# Fitting a minibinder to a flavodoxin family protein

The binder covers a surface where a helix of the target runs beside the edge of a sheet, forming a greasy patch ringed by lysines and an arginine. The target is a flavodoxin family protein from a candidate division WOR-3 bacterium, and the 64-residue minibinder meets it with two helices and their connecting loop.

Target sequence: MKEVLALIGSARKEGNTAVLVDKILAGIREKNKKVKIYKYFLHELKINPCQSCYFCVDNSGCQQKDDMAKIYRLLKRIDFLIIGSPIYMNYVSAQTKLFIDRLFPYIHPKAPKVNKDLKAVLVITYGWEKPDIYDEVIKDIKRVLKWHKINVVKTIKGFGYQYKKTEVLEDEKLLKKAYSLGLMLSRL

Starting binder: SPEPIVLTPAELAEQKEELYNIFADDPSDDPEDEQNFLDFIKSLGLTEEDTEELMAYMLEILAQ

Predicted starting complex, target first:
Amino acid sequence: MKEVLALIGSARKEGNTAVLVDKILAGIREKNKKVKIYKYFLHELKINPCQSCYFCVDNSGCQQKDDMAKIYRLLKRIDFLIIGSPIYMNYVSAQTKLFIDRLFPYIHPKAPKVNKDLKAVLVITYGWEKPDIYDEVIKDIKRVLKWHKINVVKTIKGFGYQYKKTEVLEDEKLLKKAYSLGLMLSRL
Amino acid sequence: SPEPIVLTPAELAEQKEELYNIFADDPSDDPEDEQNFLDFIKSLGLTEEDTEELMAYMLEILAQ
């Protein structure tokens, strides 16, 4: 049975980021009717910042008792990870950065590992019309994820959305791209 | 090892259409994403012929 974790770093449940993530998931479900999907909006999870305590250096994982505990368990077994975030102030959202910071336990040799066959997708949304304006930010995020053995196989960029509601719903080519990615991912 | 998945011609054409939808006119220029996706295609359990055809088609799309 395939398992998918989708983490959405936007609070807008009907916003462009969420719509694109949901379209990927729709493609996965179409091809694999028995897929198990875990979808979370990060702002609804109780994820505290990393406290720099270094407990995880000599122990099995982080000692904090918050909602990252279920995410750590999922990362050990899921087949697909989808991370969706808008760009706020030249970087991912604050709640997305909290999640990324809490991956610190995986960098240590004694730490538990993510599923070795894990495949990841980034969904990045922004208002500027220049498609590559945040490519360095995206590359930095990919580098951090790779440190934690999370290899990104595709980034979906939704751009040019200038404070308007859910403009991605009218971007038929981008929606088809997201859906087709989901169809292709589910072939495993 | 398990038997490879054999696609019908129609199924192969569908996979090629999905590759086109994913990669045509894509503003991404990161070679690492391209290689990671090629490695993903290799992991699908298809025949060697179908795997090579899908990978070649993906690269053809990216060259446009």

Every structure and binding effect here is computed, not measured. All replacements are in the binder, and each candidate is compared with the current lead, initially the starting design. Lys31 and residues numbered above 64 belong to the target.

## Phe23 to Leu

Phe23, in the first helix, rests against target Lys154. What happens with leucine there? The replacement is predicted to be neutral, and the current lead stays. Leu23 only grazes the lysine while binder Phe37 picks up that contact, so the ring seems dispensable.

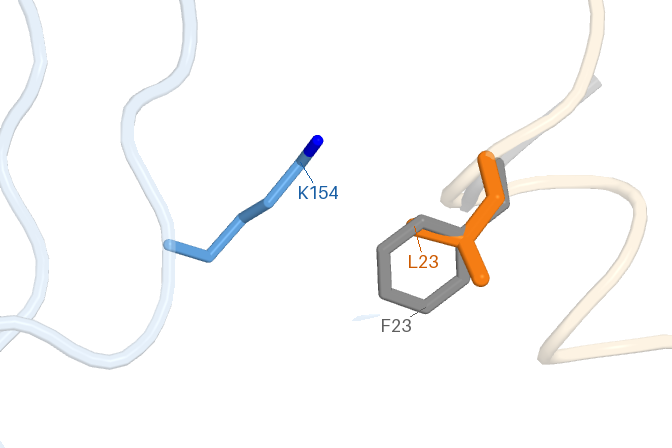
Phe23 to Leu beside target Lys154, with the old side chain gray, the new one orange and target residues blue. In every panel, a dashed line is a polar contact in that particular model; some don't hold up in repeat predictions, and the text doesn't count them.

## Ile22 to Pro

Neighboring Ile22 nestles among target Lys154, Ser180, Leu181 and Met184. How does proline fare? It is strongly disfavored by the calculation, which finds no reliable binding arrangement. Proline lacks the backbone NH that a helix uses for hydrogen bonding, and probably distorts this central stretch.

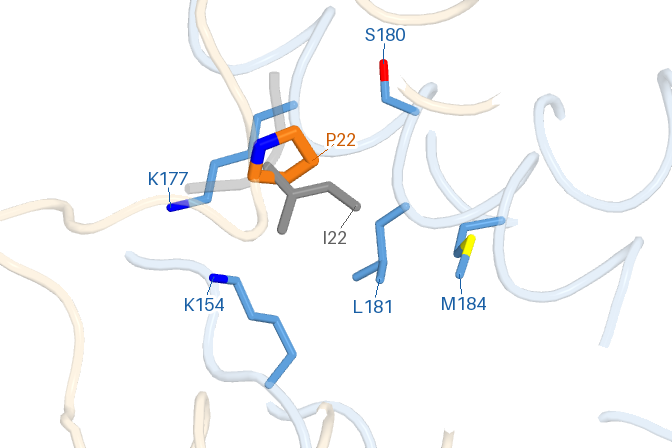
Ile22 to Pro among target Lys154, Ser180, Leu181 and Met184.

## Leu44 to Gly

Leu44, in the second helix, lies against target Arg187 and Leu188. What does removing its side chain do? The modelled interface improves, and this candidate becomes the current lead. Gly44 merely brushes Leu188, while binder Gln15 reaches Met184 and Phe40 trades Met184 for target Phe80. The helices may settle differently, but the contacts do not clearly explain the gain.

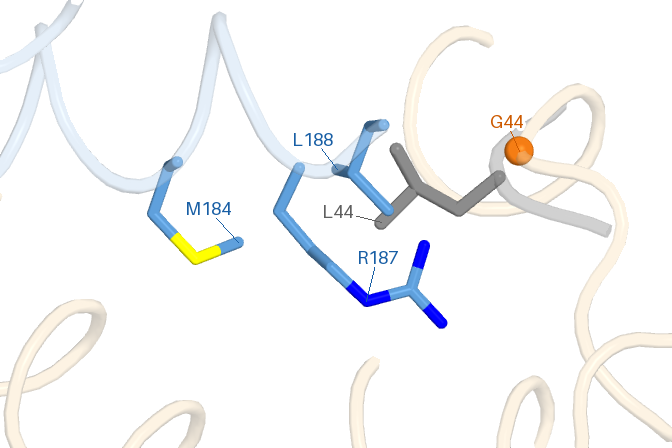
Leu44 to Gly near target Met184, Arg187 and Leu188.

## Ile5 to Phe, Glu14 to Lys, Ala24 to Pro and Ser43 to Asn

Glu14 forms a salt bridge with target Lys31, while Ile5, Ala24 and Ser43 skim Arg187, Lys173 and Lys119, respectively. What follows from replacing all four? The modelled interface deteriorates sharply. The binder shifts, Pro24 meets Lys177, and the other three new residues find no lasting partner. Reversing a charge beside Lys31 may contribute, though no replacement is isolated.

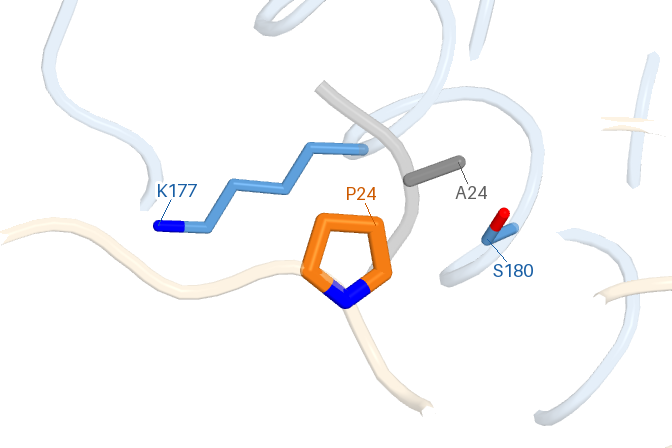
Ala24 to Pro near target Lys177 and Ser180, with the old binder overlaid on the new pose.

## Gln15 to Met

In the first helix, Gln15 touches target Met184 and Arg187. How does methionine compare? It is predicted to be beneficial and is carried forward. Met15 keeps both contacts and adds Leu188. A flexible, nonpolar side chain probably suits this greasy spot better than an amide.

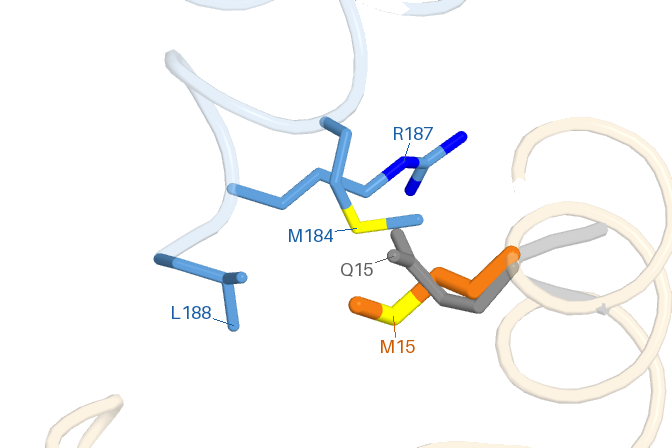
Gln15 to Met against target Met184, Arg187 and Leu188.

## Ile22 to Glu, Ser28 to Asn, Ser43 to Arg and Gly44 to Arg

Ile22 occupies its central site, loop residue Ser28 touches target Lys157, and Ser43 and Gly44 lightly brush Lys119 and Leu188. What do these polar replacements bring? The combination is predicted to be severely deleterious, with no dependable docking position. Burying a charge against Leu181 and bringing arginines toward a positive rim are both plausible causes.

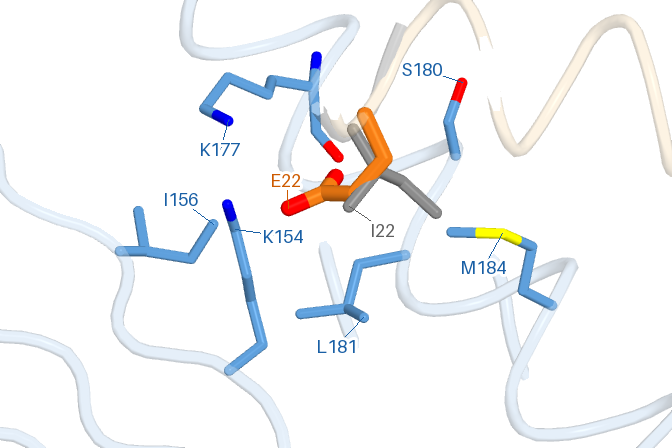
Ile22 to Glu among target Lys154, Ser180, Leu181 and Met184.

## Glu14 to Trp, Glu18 to Lys, Ile22 to Met and Asp33 to Trp

Besides Ile22, this candidate alters three acidic residues: Glu14 pairs with target Lys31 and Arg187, Glu18 with Arg187, and Asp33 with Lys142. What is the effect? The calculation heavily disfavors the set and cannot place the binder with confidence. Losing three partners for the target's positive charges is a likely reason, although the individual effects cannot be separated.

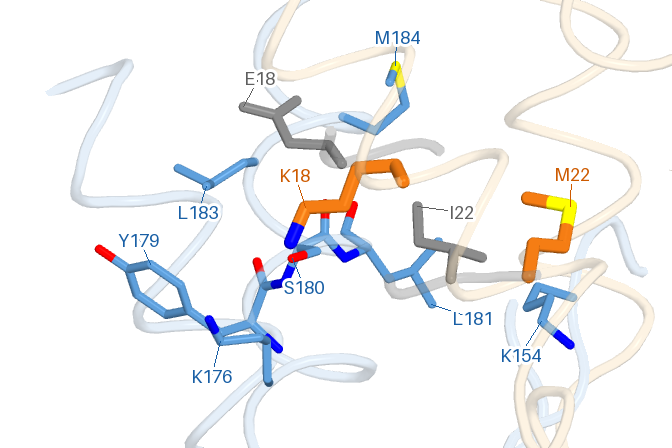
Ile22 to Met and Glu18 to Lys near target Ser180, Leu181, Leu183 and Met184, with the candidate overlaid on the earlier pose.

## Asp29 to Asn, Gly44 to Leu, Asp50 to Asn and Leu59 to Arg

Gly44 grazes target Leu188, while Asp29 in the loop and Asp50 and Leu59 in the third helix have no persistent target contacts. How does this group perform? It is favored by the calculation, and all four replacements enter the current lead.

Asn29 hydrogen-bonds to Lys154, Leu44 again covers Arg187 and Leu188, and Asn50 and Arg59 make no lasting contact. Binder Asp33 also gains a salt bridge to Lys154. Asp29 sat near target Asp135 in the starting design, so neutralizing it may ease repulsion. No single replacement can take credit, including the leucine, whose earlier removal was favored.

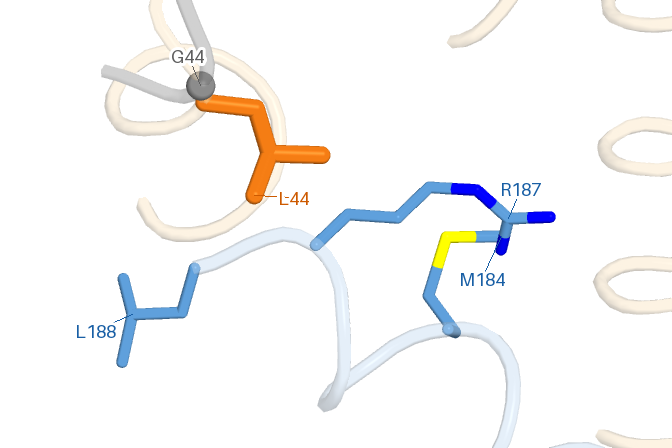
Gly44 to Leu beside target Met184, Arg187 and Leu188.

## Asn29 to Thr, Phe37 to Gln, Phe40 to Tyr and Ser43 to Phe

Asn29 bonds to target Lys154, and Ser43 skims Lys119 and Leu188. The second helix's Phe37 and Phe40 together cover Val153, Leu181, Met184, Leu185 and Leu188. What comes of changing these four? The modelled interface deteriorates greatly. Gln37 retains only a glancing contact with Lys154, whereas Tyr40 keeps most of its packing and bonds to the Leu185 backbone. Thr29 and Phe43 hardly engage. Losing the ring at 37 is the likeliest cause, though it is not tested alone.

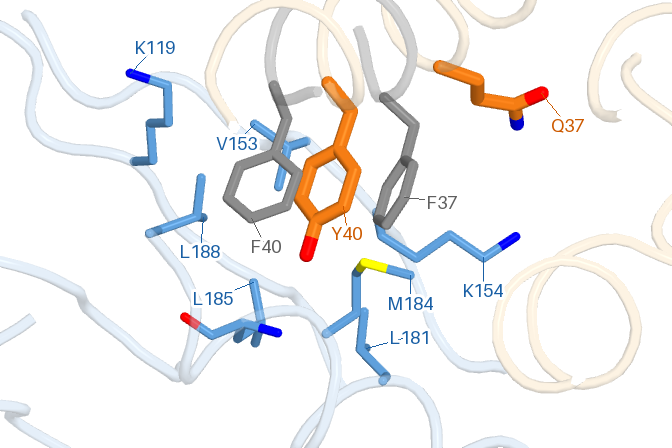
Phe40 to Tyr and Phe37 to Gln over target Val153, Leu181, Met184, Leu185 and Leu188.

## Asn29 to Ser

Asn29 offers its amide to target Lys154. What if serine takes its place? The predicted effect is neutral, so asparagine stays. Ser29 has no stable partner, but binder Asp26 now pairs with Lys154, perhaps making up for the lost bond.

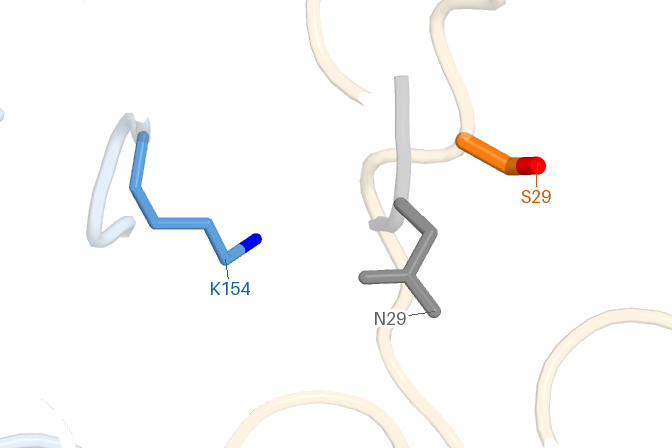
Asn29 to Ser near target Lys154.

## Ile22 to Val

In the current lead, Ile22 contacts target Lys154, Ser180 and Leu181. What does trimming one carbon do? The modelled interface is essentially as good as before, and isoleucine is retained. Val22 keeps all three contacts, suggesting that a smaller branched, nonpolar residue fills the site adequately.

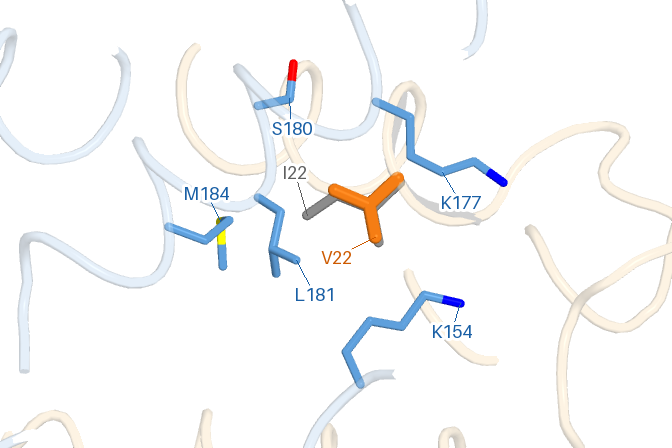
Ile22 to Val among target Lys154, Ser180 and Leu181.

## Glu18 to Lys, Ile22 to Leu, Asp30 to Glu and Leu44 to Phe

Glu18 and Asp30 pair with target Arg187 and Lys142, Ile22 sits against Leu181, and Leu44 covers Arg187 and Leu188. How does this candidate compare? It is predicted to be highly deleterious. Lys18 loses the salt bridge, and Glu30 keeps Lys142 and adds Lys157 but approaches the like-charged Asp135. Leu22 exchanges Ser180 for Lys177, Phe44 moves onto Met184, and binder Phe37 and Phe40 each lose a greasy contact. Charge mismatch and disturbed packing may both contribute.

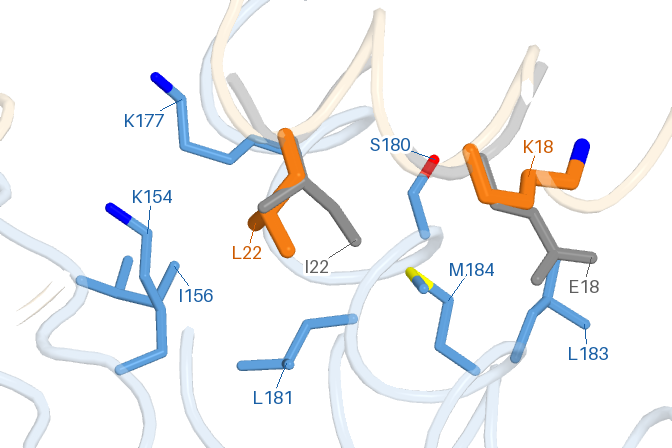
Ile22 to Leu and Glu18 to Lys near target Lys154, Lys177, Ser180, Leu181 and Met184.

## Asp30 to Gly

Asp30 reaches from the loop to pair with target Lys142. What happens without its side chain? The calculation shows no real preference, leaving the current lead unchanged. Gly30 makes no lasting contact, but binder Asp33 also pairs with Lys142, which may make this salt bridge redundant.

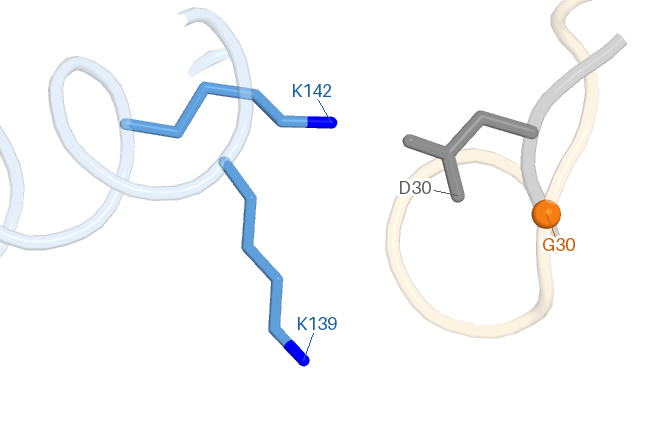
Asp30 to Gly near target Lys139 and Lys142.

## Glu14 to Asn, Glu18 to Asp, Phe23 to Arg and Glu32 to Asp

Glu14 and Glu18 pair with target Lys31 and Arg187, Phe23 leans on Lys154, and Glu32 grazes Lys142. What do these replacements yield? Together they are strongly disfavored by the calculation. Asn14 loses its salt bridge, while Asp18 keeps Arg187 but loses a hydrogen bond to the Met184 backbone. Arg23 and Asp32 find no regular partners, and the loop loses bonds to Lys154 and Lys157. Arg23 may be repelled by the lysines, but the blame cannot be assigned.

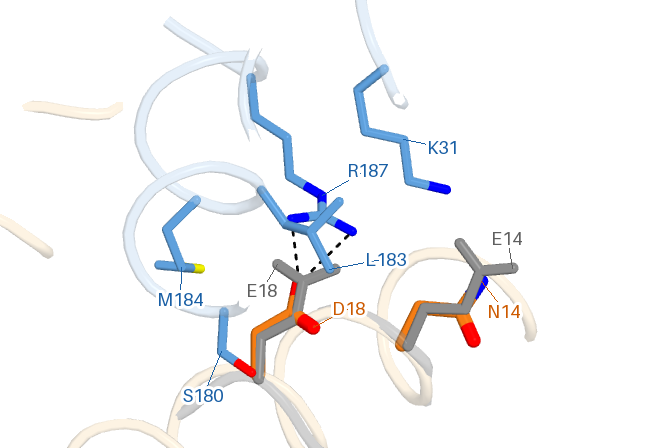
Glu18 to Asp and Glu14 to Asn near target Lys31, Leu183, Met184 and Arg187.

## Ser43 to Ile

Ser43, in the second helix, scarcely reaches target Lys119 and Leu188. What does a larger, nonpolar residue do? It is predicted to be neutral and is not adopted. Ile43 presses against both, but binder Phe40 loses Lys119 and Met184, so the changes may cancel.

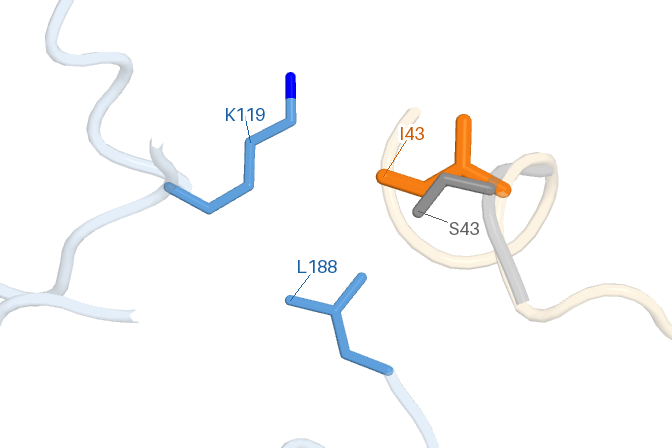
Ser43 to Ile beside target Lys119 and Leu188.

## What this target wants

The best design carries Gln15 to Met, Asp29 to Asn, Asp50 to Asn and Leu59 to Arg, with Leu44 restored. Its interface is confidently modelled and is predicted to be far better than the starting one.

Final binder: SPEPIVLTPAELAEMKEELYNIFADDPSNDPEDEQNFLDFIKSLGLTEENTEELMAYMREILAQ

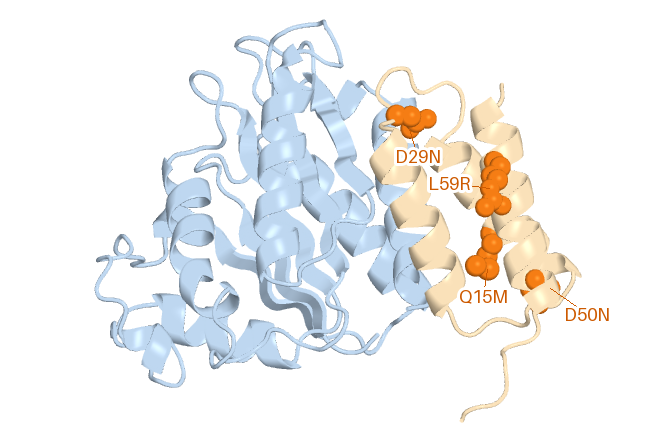
The final complex, with the target pale blue, the binder pale orange and side chains that differ from the start as orange spheres.

The predictions favor a nonpolar center. Binder Met15, Leu19, Ile22, Phe37 and Phe40 cover the patch around target Val153, Leu181, Met184 and Leu185. Methionine is preferred to glutamine at 15, isoleucine or valine suits 22, and the rings at 37 and 40 appear worth keeping.

Around that center, the predictions favor acidic partners for the positive rim, with binder Glu14 facing Lys31, Glu18 facing Arg187, and Asp33 facing Lys142 and Lys154, although these are only replaced in groups. Binder positions 23, 29, 30, 43 and 44 each tolerate at least one alternative. The calculations argue against proline at 22 and, less directly, against charged or polar residues in the greasy center and positive charges facing the rim.